# Working through a minibinder for an XRE family regulator

The binder covers a patch of an XRE family transcriptional regulator from *Corynebacterium hindlerae* where a helix lies beside several strands, mixing hydrophobic and charged side chains.

The target sequence, possibly a single domain of the protein: MWQPSDKWQRRHTQDHAYRIVVHVPALTDAAWERLRTENEASDDRIDFGGVYLERLTGNEVAAVSGGEDAFDSLDYALNDMLRGAAGDFTVVTEKVLD

The 72-residue starting minibinder: SFFRNMTPMEKIEFIKEEYKKDPEIYKNYLIKGELAVSKDSNALEVLFVIMDVLSNRGEGRSRKDLLKILEQ

Predicted starting complex, target first:
């Protein structure tokens, strides 16, 4: 039976930053541009307050968020905003950022 | 995070319950690193709990180890 270690317990009590990369096969330049114009955006990033989306090469988008509300922010950016604009996605990379 | 007040055991039990509902998407994630997320799915929520459980660098835990636990 799996049991957490003391190291895992200490690490688990801290909020982390997360980077999630998704593949969005239906993402178009028009859909991305619409998202950018409806939100605070720089060249490659769309900012939703506690999370940003960054368009990578191809139909891949990175979502980055951290702190206490990271999951809620990532869920909003990915499920509400990105999927709403561009369709379903597959998570292809995830990383806990220190 | 909705899971910040869960104990480690509660997180594992949550993942187990969700795994039983749709083993294929989580097995594909744990083996190949790809997780399909569709409308009306809580798969992203489950992924976050999995990432949280696996985030311990000093444990030697892996996606493969978690899969073994889930299939018990």
């Amino acid at each position: 039976m799996w049991q957490p270690s003391d190291k895992w317990q200490r690490r688990h009590t801290q909020d982390h930053a997360y980077r999630i990369v998704v593949h969005v096969p239906a993402l178009t330049d028009a859909a991305w541009e619409r998202l950018r114009t409806e939100n605070e955006a720089s060249d490659d990033r769309i900012d939703f307050g506690g999370v940003y989306l960054e368009r990578l090469t191809g139909n891949e988008v990175a979502a980055v968020s951290g702190g206490e509300d990271a999951f809620d922010s990532l869920d909003y950016a990915l499920n509400d905003m990105l999927r709403g604009a561009a369709g379903d996605f597959t998570v292809v990379t995830e990383k806990v950022l220190d | 995070s909705f899971f910040r007040n869960m104990t480690p055991m509660e997180k594992i039990e949550f993942i187990k319950e969700e795994y039983k509902k749709d083993p294929e998407i989580y097995k594909n994630y744990l083996i190949k690193g790809e997780l399909a997320v569709s409308k009306d799915s809580n798969a992203l929520e489950v992924l976050f709990v999995i990432m949280d459980v696996l985030s311990n660098r000093g444990e030697g835990r892996s996606r493969k180890d978690l899969l073994k636990i889930l299939e018990q």

Binder L35 and V37 pair through backbone hydrogen bonds with target V91 and F89, respectively. Binder helix 3 rests on a surface that includes target Y18, I20, F71, L74 and L78, while target E68 and E94 supply polar contacts.

Every structure and binding outcome here comes from computation, not experiment. Each step is compared with the baseline, the best design so far, and changes always refer to binder residues.

## Step 1: K39M + L44I

Loop residue K39 grazes target R83 and D88, and L44 in helix 3 rests on target L78. Predicted binding is sharply reduced, with no reliable placement of the binder. Isoleucine branches close to the backbone and may suit this helix less well, though either change could be responsible.

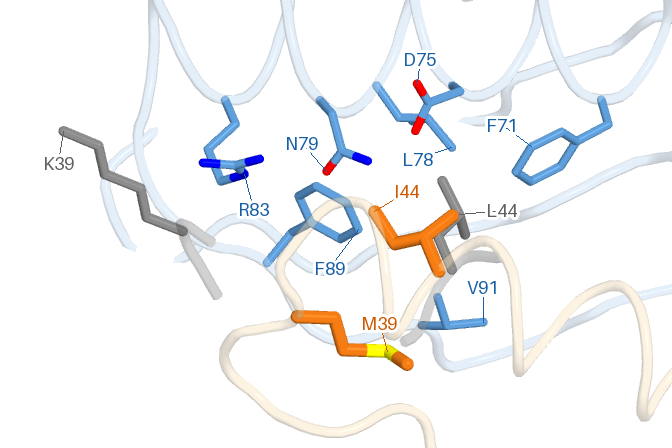
L44I and K39M near target L78 and R83, with old side chains gray, new ones orange and target residues blue. The close-ups each come from a single predicted structure, whose polar contacts are dashed; a bond that most other predictions lack is treated as absent in the text.

## Step 2: S38T + L54Q

S38, in a loop, brushes target R83 and D88, while L54 in helix 3 has no consistent target contact. The variant is a much poorer predicted binder, and its position is uncertain. These sparse contacts do not explain the loss.

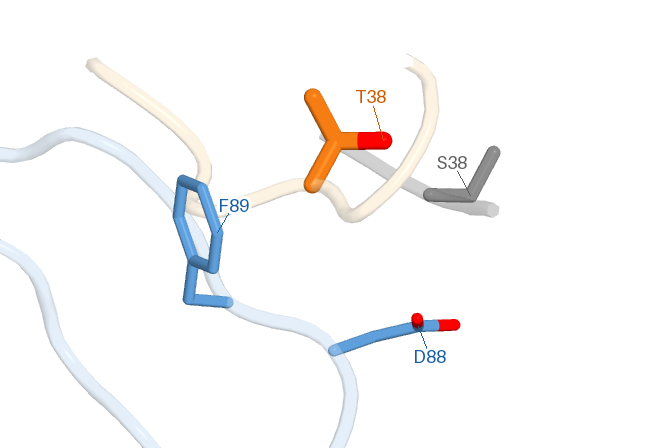
S38T beside target D88 and F89.

## Step 3: K39E + F48D

K39 lightly touches target R83 and D88, whereas F48 in helix 3 lies against target I20, F71 and L74. The pair underperforms badly in silico, giving no dependable complex. Putting a small, charged aspartate against hydrophobic side chains is the likelier cause, since burying a charge is costly.

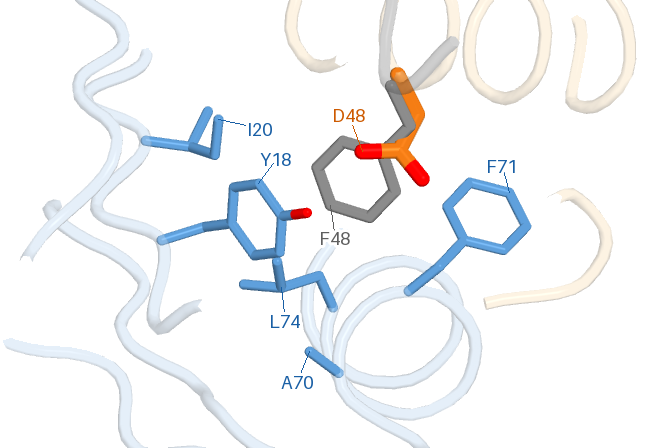
F48D among target Y18, I20, F71 and L74.

## Step 4: M51I + V53W

Within helix 3, M51 contacts target Y18, I20 and E94, and V53 has no regular target partner. Predicted binding falls steeply, and no clear binding mode emerges. Isoleucine may lack methionine's flexible reach, or tryptophan may crowd its surroundings.

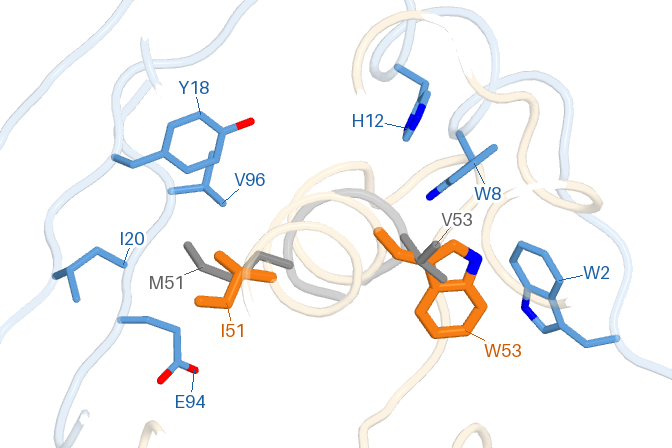
M51I and V53W with target W8, Y18, I20 and E94.

## Step 5: R4N + E59L

Of these two loop residues, R4 lies against target E68 and forms a salt bridge with it, while E59 makes no lasting target contact. The result is a far poorer predicted binder that cannot be placed reliably. Short, neutral asparagine cannot keep the salt bridge, a plausible cause.

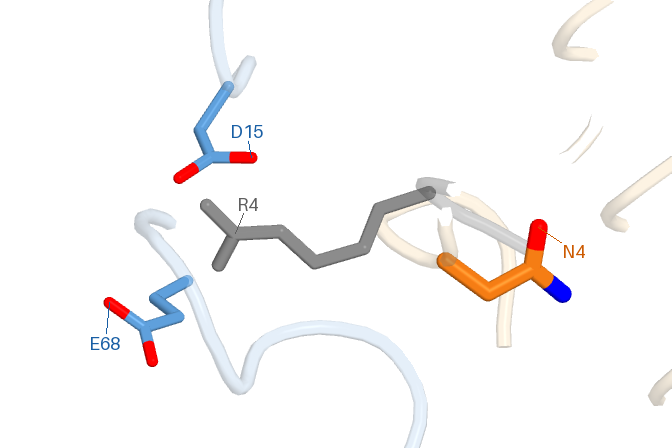
R4N near target D15 and E68.

## Step 6: E45Q + M51F

E45 in helix 3 leans on target F71, and M51 meets target Y18, I20 and E94. In silico, this design greatly underperforms and has no convincing orientation. A rigid ring may fit poorly where methionine can bend, echoing step 4, but neither step isolates position 51.

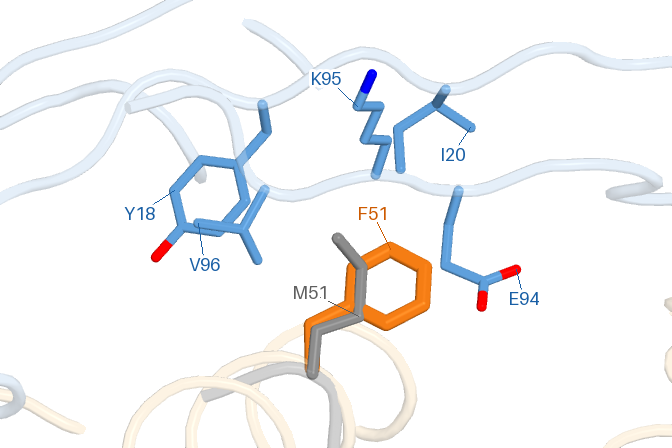
M51F beside target Y18, I20 and E94.

## Step 7: K11T + L54Q

Neither K11 in helix 1 nor L54 in helix 3 consistently touches the target. Predicted binding is heavily reduced, leaving the complex uncertain. L54Q also appears in step 2, so the leucine may support the binder's own fold.

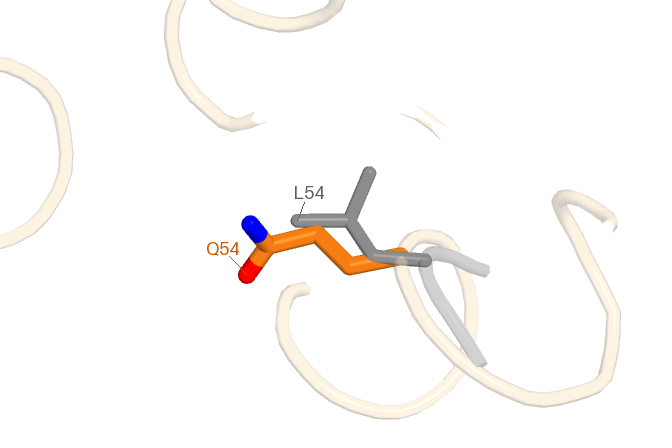
L54Q, with no target residue close enough to draw.

## Step 8: I12G + N56R

I12 in helix 1 and N56 in helix 3 both lack stable target contacts in the baseline. The variant underperforms by a wide margin in silico, without a trustworthy placement. Glycine could destabilize helix 1, or arginine could be too bulky.

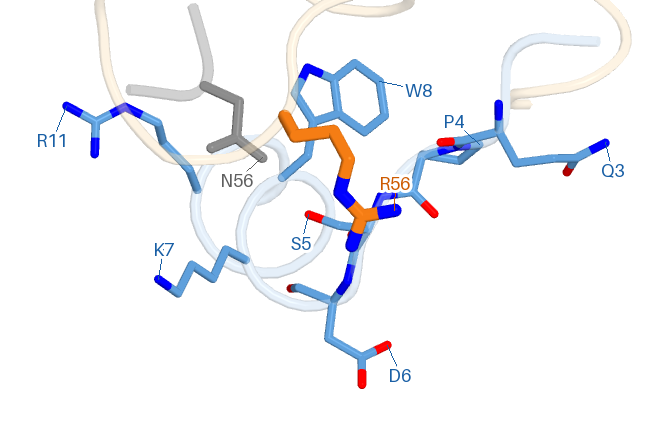
N56R near target S5, W8 and R11.

## Step 9: V37I + E45L

Strand residue V37 meets target F89 through both packing and backbone hydrogen bonding, and E45 touches target F71. This is a much poorer predicted binder, with no well-defined complex. A larger side chain might disturb the strand pairing, or position 45 might prefer a polar tip.

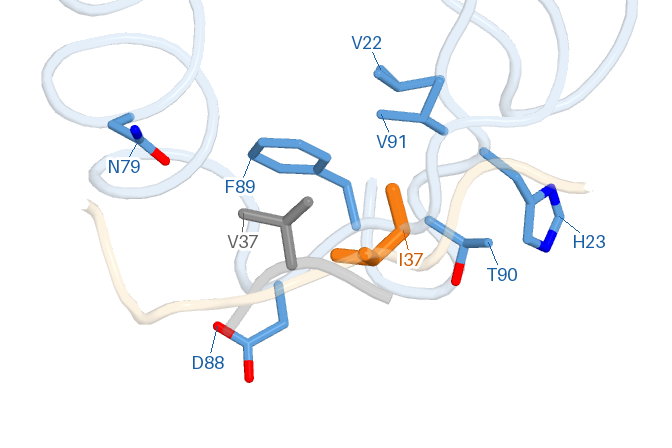
V37I alongside target F89, T90 and V91.

## Step 10: S1N + N56R

The backbone of terminal S1 hydrogen-bonds to that of target E68, while N56 has no persistent target partner. Predicted binding drops sharply, and the binder's placement is unreliable. Asparagine could make the same backbone bond, so suspicion leans toward N56R, shared with step 8. The starting design remains the baseline.

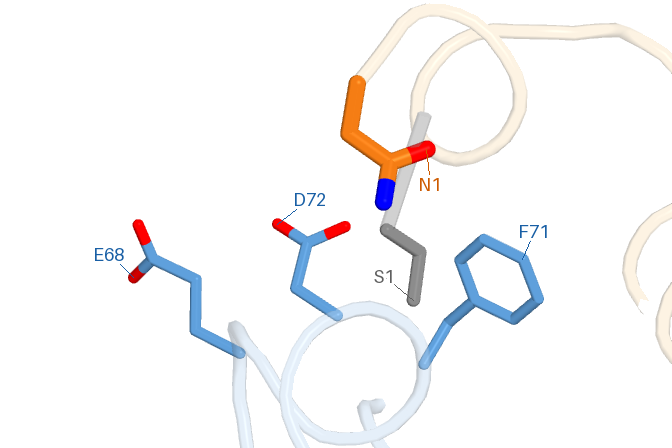
S1N near target E68, F71 and D72.

## Step 11: S38R + R61K

S38 only skims target R83 and D88, and R61, in another loop, has no sustained target contact. Predicted binding is improved, and both changes enter the baseline.

R38 makes a backbone hydrogen bond with target R83, while K61 remains unengaged. That points toward S38R without isolating it. Arginine may settle the loop and complement nearby target D88, although no salt bridge is seen.

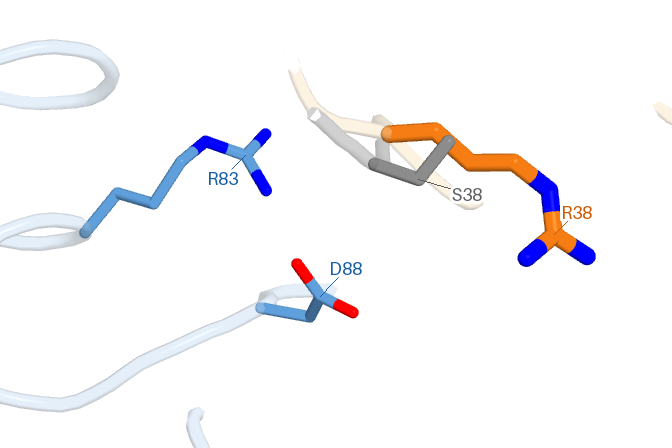
S38R beside target R83 and D88.

## Step 12: F3Y + F48L

Loop residue F3 has no regular target contact, and F48 now sits against target Y18, F71 and L74. The pair greatly underperforms the new baseline in silico, yielding no reliable complex. Together with step 3, this suggests that position 48 needs aromatic bulk as well as hydrophobicity, though F3Y may contribute.

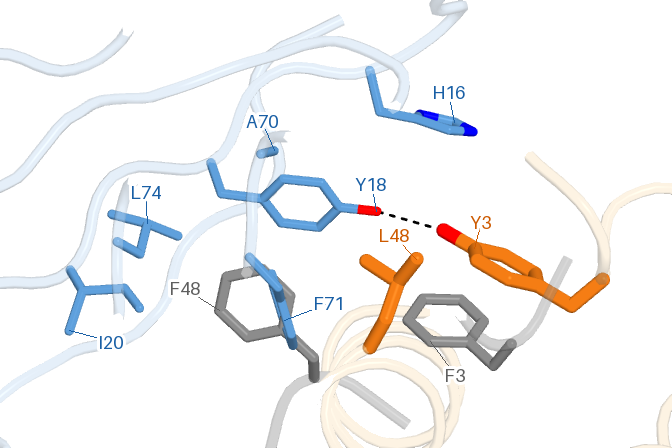
F48L and F3Y with target Y18, I20, F71 and L74.

## Step 13: F2M + R4Y

In the binder's opening loop, F2 rests on target F71 and R4 forms its salt bridge with target E68. Predicted binding is greatly reduced, with no settled orientation. Giving up both an aromatic pairing and a charge pairing probably loosens this end of the interface.

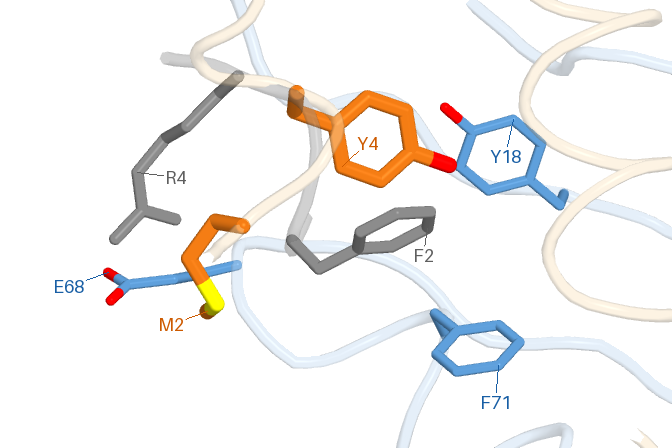
R4Y and F2M near target Y18, E68 and F71.

## Step 14: Y29F + L44A

Y29 in helix 2 lies against target E94 and hydrogen-bonds to it, while L44 contacts target L78. A far poorer predicted binder results, its placement unresolved. Phenylalanine lacks the hydrogen-bonding hydroxyl and alanine likely leaves a gap, so either could explain the loss.

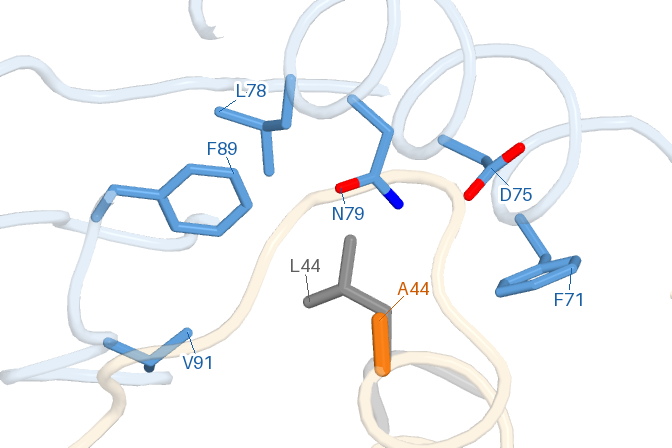
L44A near target F71, D75 and L78.

## Step 15: F3W + L47M

F3 has no steady partner on the target, and L47 in helix 3 presses against target V91. The design underperforms severely in silico.

Neither new residue holds a target contact, and the binder shifts. Binder S1 loses its backbone bond to target E68, and target R83 loses its hydrogen bond with binder V37 and its packing with binder K39. Leucine may help hold the binder in register, though the larger tryptophan could also drive the shift.

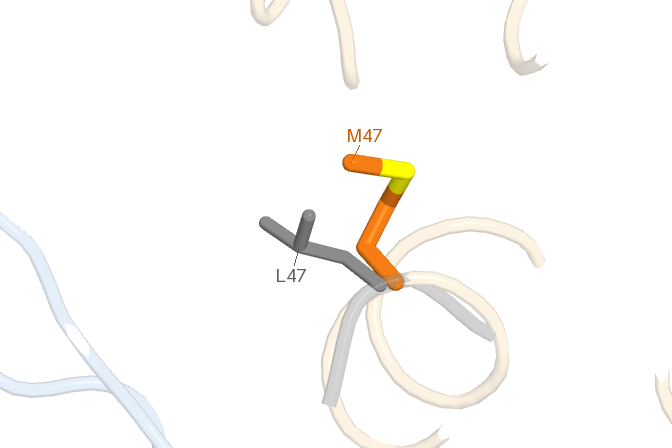
L47M, with no target residue near enough to show.

## Step 16: K11I + N56L

The helical residues K11 and N56 have no consistent target contacts in this baseline. Predicted binding is much reduced, and no dependable complex appears. The contacts offer no explanation, though both changes replace polar side chains with hydrophobic ones.

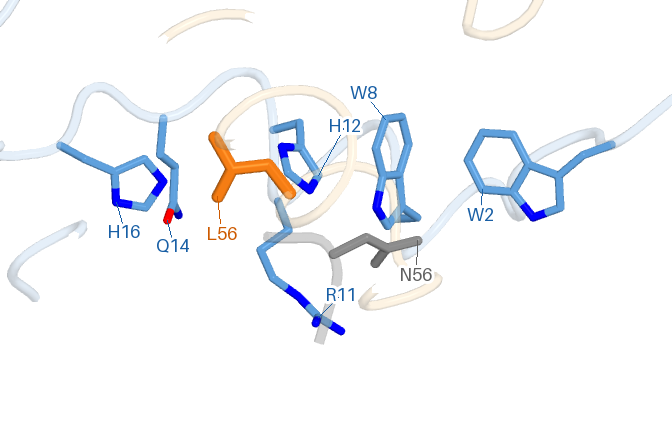
N56L near target W8, R11 and H12.

## Step 17: E45K + R57E

E45 rests on target F71, while loop residue R57 has no lasting target contact. The variant outperforms the baseline in silico, and both changes are kept.

K45 still lies against target F71, and E57 brushes target W2, S5 and W8. Binder L44 also gains packing against target F71 and D75. Lysine's long hydrocarbon stem may suit the ring while its charge suits the acidic neighborhood, but the two charge reversals are not tested separately.

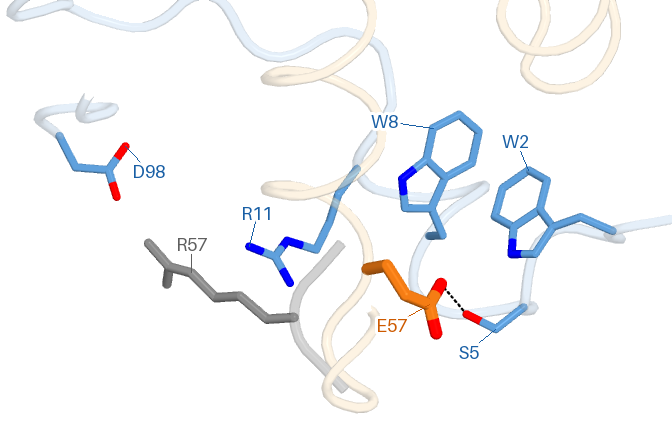
R57E near target W2, S5 and W8.

## The resulting design

The best predicted binder overall carries S38R + E45K + R57E + R61K: SFFRNMTPMEKIEFIKEEYKKDPEIYKNYLIKGELAVRKDSNALKVLFVIMDVLSNEGEGKSRKDLLKILEQ

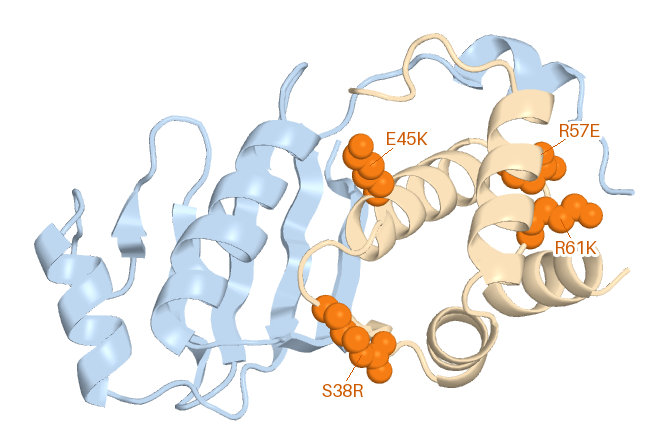
The whole final complex, with the target pale blue, the binder pale orange and side chains that differ from the start as orange spheres.

## What this target wants

Because every step pairs two changes, preferences at single positions are inferences.

At the center, the predictions favor a closely fitted hydrophobic face on binder helix 3. Aromatic F48 meets target Y18, F71 and L74, and flexible M51 reaches target Y18 and E94. The leucines L44 and L47 cover target L78 and V91, respectively. Alongside, binder L35 and compact V37 pair with the target's strand.

Around this core, they favor binder S1 and positively charged R4 at target E68, and a hydrogen-bond donor, Y29, at target E94. Aromatic F2 and long-chain K45 suit target F71, and the loop carrying R38 and K39 engages target R83.

In the final model, binder P8, K11, I12, V53, N56 and I69 also contact the target's N-terminal region around W2 and W8, so positions that look idle in one model are not necessarily free to change.

The predictions argue against shrinking, charging or reshaping the core side chains, removing the polar partners of target E68 and E94, or placing glutamine at binder position 54 and larger residues at position 56.